Scientist: The target is a maltogenic amylase C-terminal domain-containing protein from Lentisphaerota, and the binder is an antibody Fv.

The target sequence is: MSVKANNDLMAVSAYRNGQEMLILVGNYARTPTTKIQITLPLNNPGKVLDLRTNADMKPTAQLVLNVMPGDFALVYVKGTE

The starting Fv is: VH: QVQLVQSGAEVKKPGSSVKVSCKASGGTSKSTIASWVRQAPGQGLEWMGWILTNYDFTNYAQKFQGRVIITADESSNTAYMELNSLKSEDTAVYYCAKWGTRIYDPSGRRSHLALYIWGQGTMVTVSS VL: DIVLTQTPLSLPVSLGDQASISCRSSQSNKAPPFGPMLHWYLQKPGQSPKLLIYKIGNRASGVPDRFSGSGSGTDFTLKISRVEAEDLGVYFCSQLTFSPTFTFGAGTKLELK

Predicted starting complex, target first:
Amino acid sequence: MSVKANNDLMAVSAYRNGQEMLILVGNYARTPTTKIQITLPLNNPGKVLDLRTNADMKPTAQLVLNVMPGDFALVYVKGTE
Amino acid sequence: QVQLVQSGAEVKKPGSSVKVSCKASGGTSKSTIASWVRQAPGQGLEWMGWILTNYDFTNYAQKFQGRVIITADESSNTAYMELNSLKSEDTAVYYCAKWGTRIYDPSGRRSHLALYIWGQGTMVTVSS
Amino acid sequence: DIVLTQTPLSLPVSLGDQASISCRSSQSNKAPPFGPMLHWYLQKPGQSPKLLIYKIGNRASGVPDRFSGSGSGTDFTLKISRVEAEDLGVYFCSQLTFSPTFTFGAGTKLELK
């Protein structure tokens, strides 16, 4: 049901409507930790888009993002039914 | 230099609907998220909703859920906000604005999720 | 829900004065830790709002260095070192909230004495 991160120093929120999600990830770590793994509540996402760059990401339920301390990532996800 | 140009002022009767347009012009900007914000006379700013353009994915403020429809037409670079079942309290200036997600930031600063570019506003007056 | 409380609501000044505007964010167990996403907008008379300061203390393009923002936790401040006529208008603080949405303070009107 919810998006989960593998690092408690990352803030994650998501808006979901049907098969679509907008995910916000904020990095509040004080250390130089930039990599975060996010587990989506979808088995087969069909589209994953990094809105920082408008770049397609690998459409998997386990996402790896790099987010600098004090910054955020914004990700659009659409499932395949 | 991107500009947002909105449709002109409207006078409406209670119970009717209004549809305000917002066209991006003056450059090539790939803005993926647009927001609508209104301001009643003498009042502050009130966020209404956003749209992720190209995907018609929207989020509406709870106050407007069921009455507001935000759409976009990628081919014309135009976003729209339609507000139904108008009441006198809906009299306001309606603004469109774009999010600054992660773009060409000349200062080299990180992403900011601020409403970076605003339209000129559209006055909607609801009166009998 | 996050409520942003601005003080004062009206700030009369003389040109050349230093001005200081406060924005206090309410605490909420639903508020994400996006405190750095606090922004300031200026709305001059008859104009739409314009972004002035983003992420607490970063000046938007073209904003003079007499504007500075600071703060942490729930307390944020916008300062103008020497008020000029072009600075008059209404200042709004704004914060990105959960599900990402924006909330705005009620505004502070900077006006001549």

What is the site like?

Colleague: It is mostly strand surface, including Tyr15, Leu22, Leu24, Phe72 and Tyr76, with loop residues such as Tyr28 and Leu51. Target residues have no prefix; H: and L: mark the heavy and light chains, each numbered sequentially. All structures and binding effects here are computed, with no experimental test.

Scientist: The first trial changes H:Phe57 to Gly. What does that phenylalanine touch?

Colleague: From CDR-H2, it lies against Tyr15, Asn17, Glu20, Met21, Leu22 and Tyr76. The replacement is predicted to be very harmful. No reliable pose emerges, probably because glycine leaves that surface uncovered. The starting design remains the template, our running best.

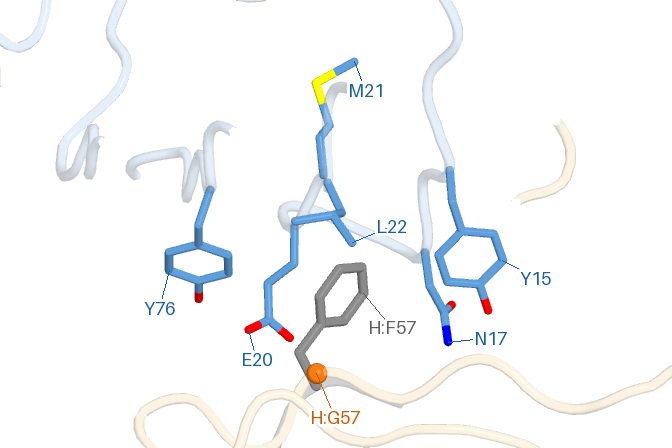
H:Phe57 to Gly is overlaid on the template's pose near Tyr15, Leu22 and Tyr76, with the old side chain gray, the new residue orange and the target blue. Throughout, dashed lines are the polar contacts of just the one model drawn; a bond that most other predictions lack is treated as absent in the text.

Scientist: And H:Phe57 to Asn, at the same patch?

Colleague: Predicted affinity is far lower, again without a dependable pose. A small polar amide seems a poor substitute for a broad nonpolar ring.

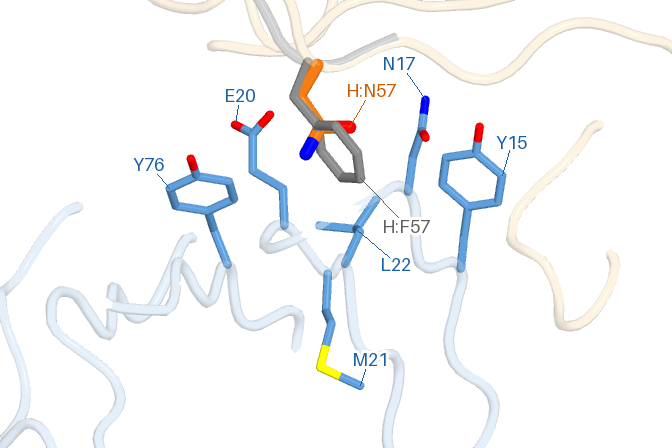
H:Phe57 to Asn is overlaid on the template's pose near Tyr15, Leu22 and Tyr76.

Scientist: What about H:Phe57 to Leu with H:Arg110 to Trp?

Colleague: The arginine, in CDR-H3, only grazes Asp71. The pair comes out behind in the prediction. Tryptophan reaches Arg52, but leucine retains only Tyr15 and Glu20, and L:Pro36 leaves Tyr28. Lost packing may explain it, though this trial cannot separate the replacements.

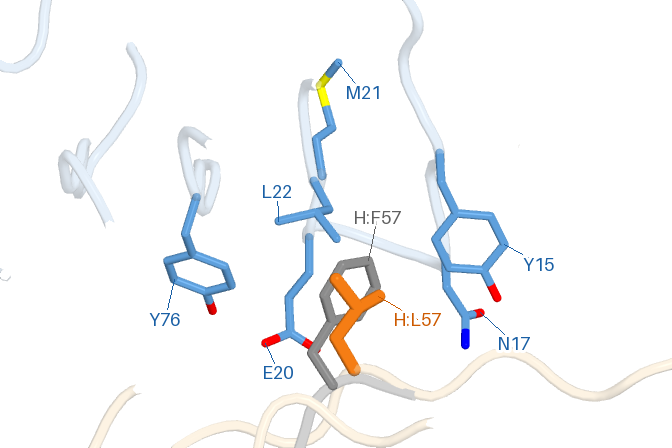
H:Phe57 to Leu is shown with Tyr15, Glu20, Leu22 and Tyr76.

Scientist: How does H:Leu52 to Gly fare?

Colleague: That CDR-H2 leucine rests on Leu51 and Tyr76. Removing it is expected to reduce affinity sharply. The pose becomes uncertain, plausibly because a hydrophobic bridge between those residues disappears.

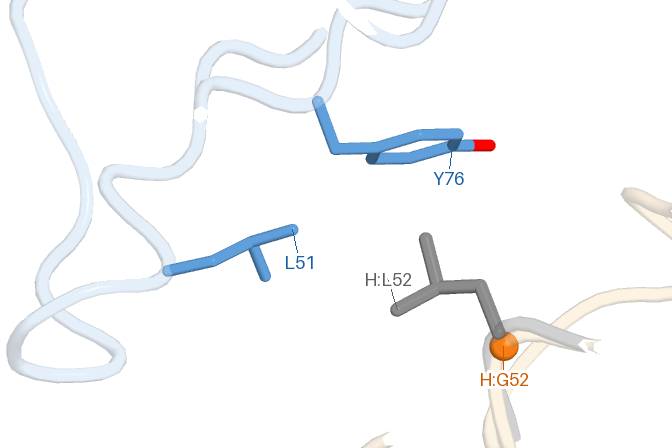
H:Leu52 to Gly is overlaid on the template's pose beside Leu51 and Tyr76.

Scientist: Take H:Phe57 to Tyr together with L:Phe34 to His.

Colleague: Besides the Tyr15 patch, this involves CDR-L1, where L:Phe34 contacts Leu24 and hydrogen-bonds through its backbone to Tyr28. The modelled interaction gets much weaker, with no trustworthy pose. Both rings become more polar, and either could be responsible.

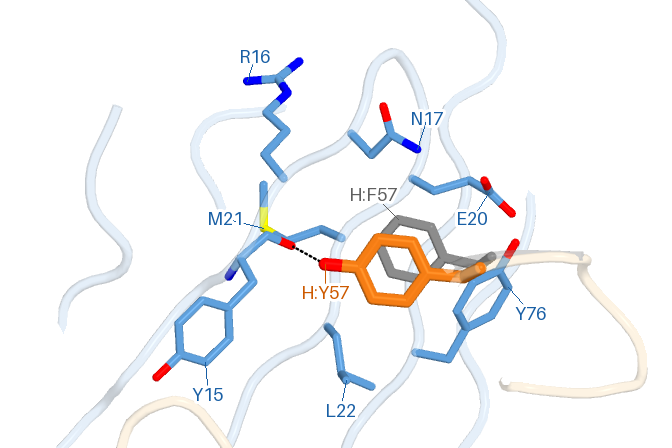
H:Phe57 to Tyr is shown with Tyr15, Glu20, Leu22 and Tyr76.

Scientist: What happens with L:Met37 to Leu?

Colleague: This CDR-L1 methionine sits against Phe72. The replacement is predicted to be helpful and enters the template. Leucine keeps Phe72 and adds Leu24, while the L:Phe98 backbone gains a hydrogen bond to Ser13. A branched, less flexible side chain probably fits this hydrophobic spot better.

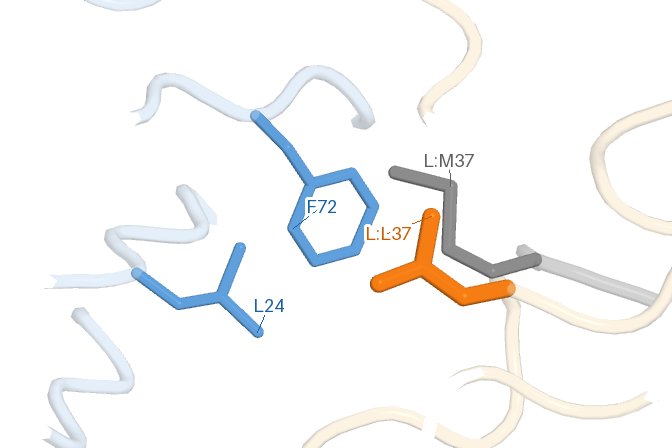
L:Met37 to Leu is shown with Leu24 and Phe72.

Scientist: On that template, what about H:Ser111 to Thr with L:Leu96 to Tyr?

Colleague: The CDR-H3 serine brushes Asp71 and Phe72, and the CDR-L3 leucine brushes Leu24. Predicted affinity is much lower. Threonine gains a backbone hydrogen bond to Asp71 and packing on Phe72, and tyrosine meets Leu24. However, H:Ile33 and H:Thr101 both lose Leu51, suggesting that the added bulk shifts the Fv.

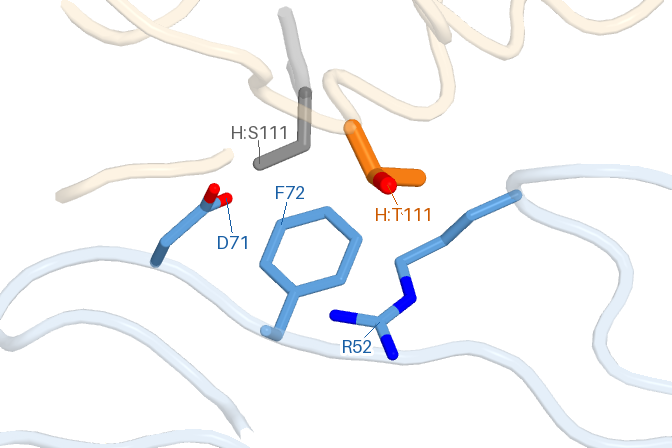
H:Ser111 to Thr is shown with Arg52, Asp71 and Phe72.

Scientist: And H:Phe57 to Leu alone?

Colleague: In this template the ring covers Tyr15, Glu20, Met21, Leu22 and Tyr76. The modelled interaction gets weaker. Leucine misses Met21 and Leu22, and H:Ile33 loses Leu51. Hydrophobicity apparently isn't enough without the ring's breadth.

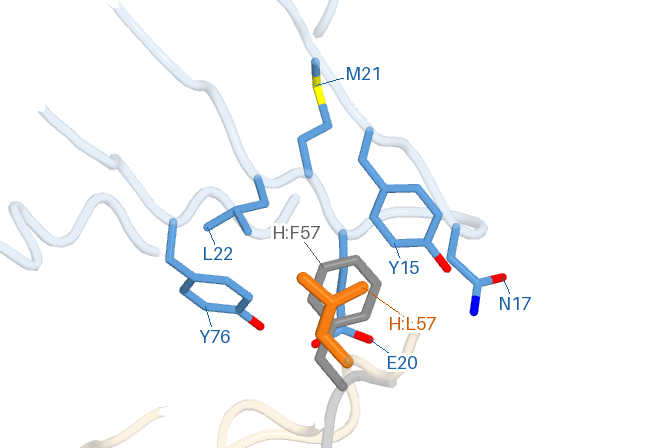
H:Phe57 to Leu is shown with Tyr15, Met21, Leu22 and Tyr76.

Scientist: Consider H:Ser111 to Arg with L:Lys55 to His.

Colleague: The serine lies lightly against Asp71 and Phe72, while the CDR-L2 lysine forms a salt bridge with Asp71. The combination is expected to reduce affinity. Neither new residue holds a lasting contact, and H:Ile33 loses Leu51, although H:Ser31 gains a hydrogen bond to Asn54. The missing salt bridge may contribute, since histidine is shorter and mostly neutral.

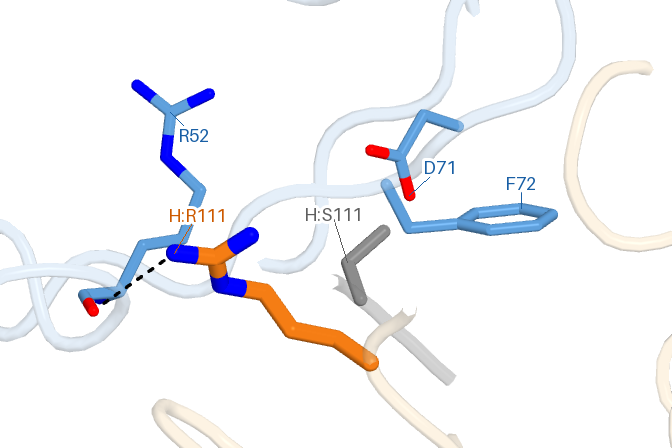
H:Ser111 to Arg is shown with Arg52, Asp71 and Phe72.

Scientist: What of H:Phe57 to Tyr with H:Ser111 to Gly?

Colleague: These alter the ring on the Tyr15 patch and the serine skimming Asp71 and Phe72. The variant comes out far behind in the prediction, lacking a reliable pose. The hydroxyl may be hard to accommodate, but tyrosine has no solo trial, and glycine could loosen CDR-H3.

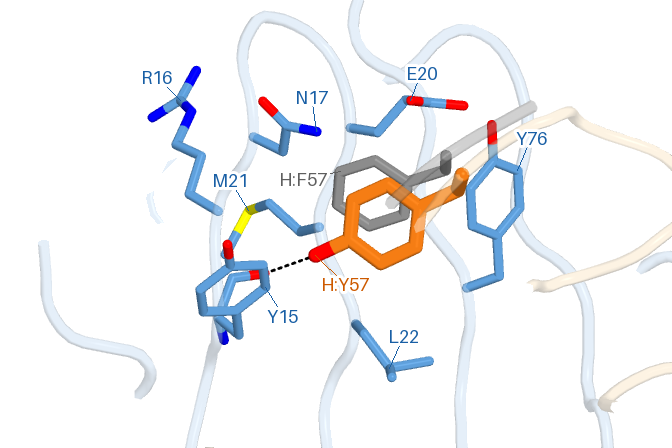
H:Phe57 to Tyr is shown with Tyr15, Met21, Leu22 and Tyr76.

Scientist: How about H:Phe57 to His, on that same patch?

Colleague: It is predicted to be strongly harmful, and the model finds no convincing placement. Histidine is aromatic but smaller and more polar, so a ring alone seems insufficient.

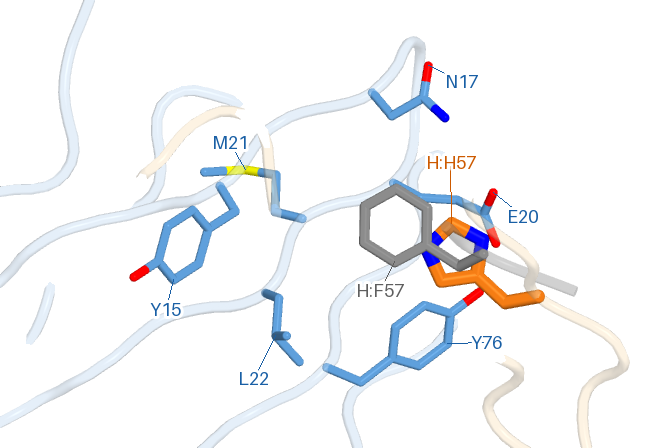
H:Phe57 to His is shown with Tyr15, Leu22 and Tyr76.

Scientist: Suppose we pair H:Phe57 to Ile with L:Phe34 to Ser.

Colleague: One ring covers the Tyr15 patch; the other now contacts Ser13, Leu24 and Phe72. Predicted affinity is far lower. Isoleucine keeps just Tyr15 and Glu20, and serine merely grazes Tyr28. Shrinking both side chains probably sacrifices too much packing.

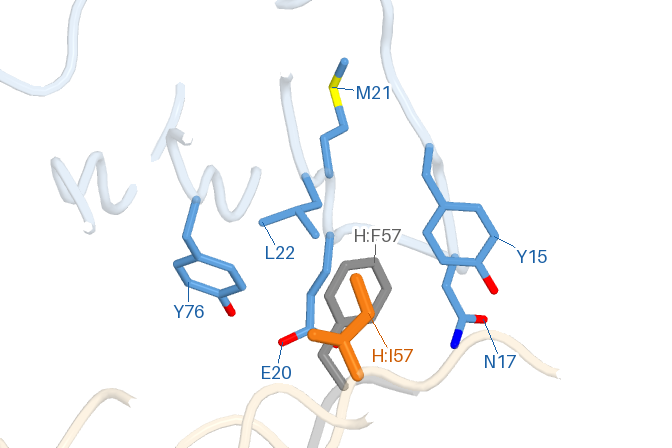
H:Phe57 to Ile is shown with Tyr15, Glu20, Leu22 and Tyr76.

Scientist: And H:Ile33 to Asp with L:Phe34 to Asn?

Colleague: The CDR-H1 isoleucine touches Leu22 and Leu51, and the phenylalanine Ser13, Leu24 and Phe72. The modelled interaction gets far weaker, and the pose is unresolved. Burying charged or polar groups against leucines is likely costly, though each replacement's share is unknown.

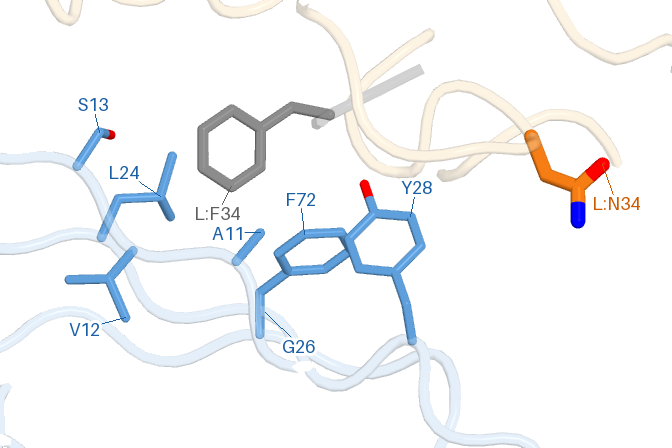
L:Phe34 to Asn is overlaid on the template's pose near Ser13, Leu24, Tyr28 and Phe72.

Scientist: What comes of H:Gly108 to Arg with L:Phe98 to Pro?

Colleague: The CDR-H3 glycine has no stable contact. The CDR-L3 phenylalanine packs against Ser13 and bonds to it through its backbone. The pair is expected to enhance affinity, and both replacements join the template. Arginine finds no lasting partner, proline keeps the hydrogen bond, and L:Ser99 gains a backbone-to-backbone bond with Tyr15. Proline may set the loop against that strand, but neither replacement can take sole credit.

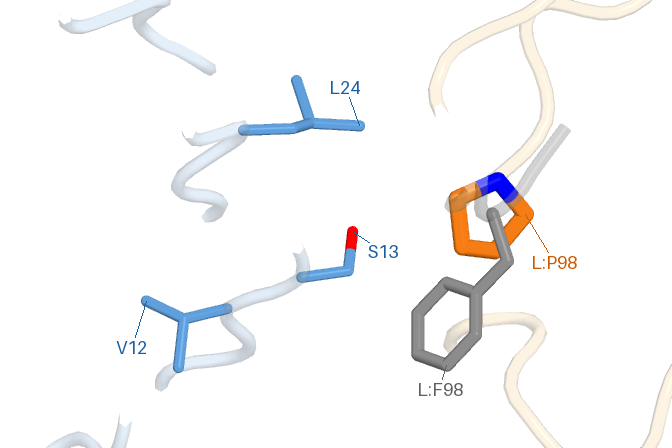
L:Phe98 to Pro is shown with Val12, Ser13 and Leu24.

Scientist: From there, what about L:Gly35 to Pro with L:Ser99 to Asp?

Colleague: The CDR-L1 glycine skims Tyr28 and Phe72, and the serine makes that Tyr15 bond. The pair is predicted to be harmless but no improvement, so the template stands. Proline packs against both aromatics while L:Pro32 loses Tyr28, perhaps an even trade. Aspartate keeps the bond, which uses only backbone atoms.

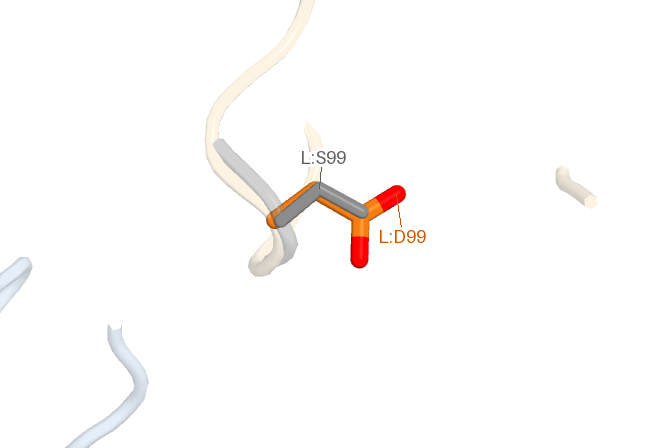
L:Ser99 to Asp is shown, with no target residue near enough to draw.

Scientist: How does H:Ser31 to Tyr do?

Colleague: This CDR-H1 serine makes glancing contact with Leu49 and Asn54. Predicted affinity is about unchanged, and the serine stays. Tyrosine settles against both, but H:Tyr55 loses Leu49 and L:Pro32 loses Tyr28, so gains and losses may cancel.

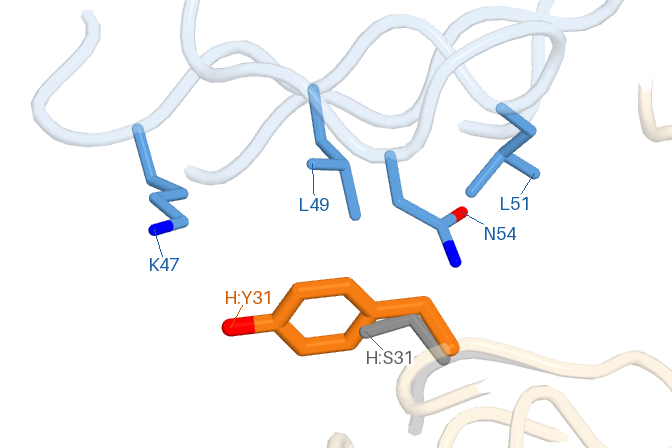
H:Ser31 to Tyr is shown with Lys47, Leu49, Leu51 and Asn54.

Scientist: And H:Ile103 to Val with L:Pro100 to Leu?

Colleague: The CDR-H3 isoleucine packs against Arg52 and shares a backbone hydrogen bond with it. The CDR-L3 proline brushes Tyr15, Leu22, Leu24 and Leu74. The variant comes out level in the prediction and is not kept. Valine retains only the bond. Leucine contacts Ala14, Tyr15, Leu22 and Leu24, but losses elsewhere, including the L:Ser99 bond, probably offset that.

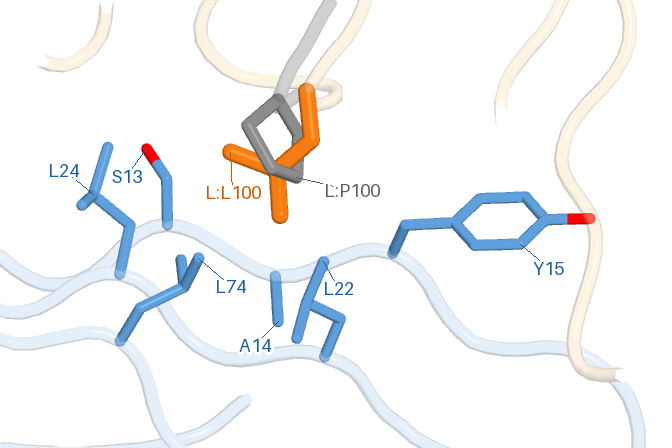
L:Pro100 to Leu is shown with Ala14, Tyr15, Leu22 and Leu24.

Scientist: Which design is best overall?

Colleague: It carries L:Met37 to Leu, H:Gly108 to Arg and L:Phe98 to Pro. It comes out far ahead of the start in the prediction, with moderate confidence in its interface.

Its sequence is: VH: QVQLVQSGAEVKKPGSSVKVSCKASGGTSKSTIASWVRQAPGQGLEWMGWILTNYDFTNYAQKFQGRVIITADESSNTAYMELNSLKSEDTAVYYCAKWGTRIYDPSRRRSHLALYIWGQGTMVTVSS VL: DIVLTQTPLSLPVSLGDQASISCRSSQSNKAPPFGPLLHWYLQKPGQSPKLLIYKIGNRASGVPDRFSGSGSGTDFTLKISRVEAEDLGVYFCSQLTPSPTFTFGAGTKLELK

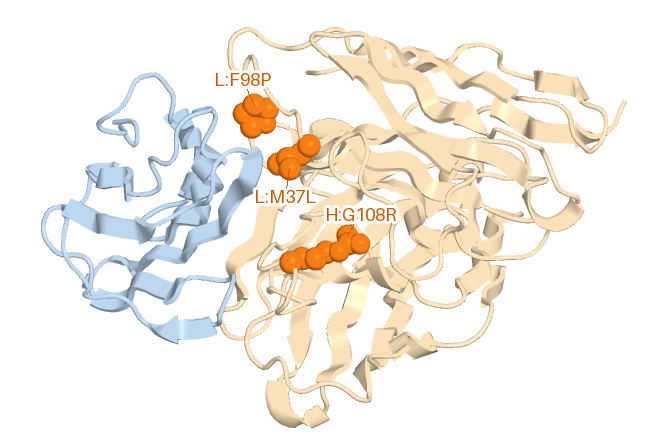
The final complex shows the target in pale blue, the binder in pale orange and the changed side chains as orange spheres.

Scientist: So what does this target want from a binder?

Colleague: The predictions favor nonpolar coverage: phenylalanine at H:57 across Tyr15, Leu22 and Tyr76, leucine at H:52 on Leu51 and Tyr76, and leucine at L:37 on Leu24 and Phe72. H:Trp50, H:Tyr55 and H:Trp99 add aromatic packing, though no trial varies them.

Paired trials suggest, less firmly, keeping H:Ile33 and L:Phe34 hydrophobic, L:Lys55 opposite Asp71, and L:Pro98 together with H:Arg108, a combination in which the CDR-L3 backbone bonds to Ser13 and Tyr15. The predictions argue against smaller or more polar residues at H:57, glycine at H:52, and added bulk that wins local contacts while displacing existing ones, especially on Leu51.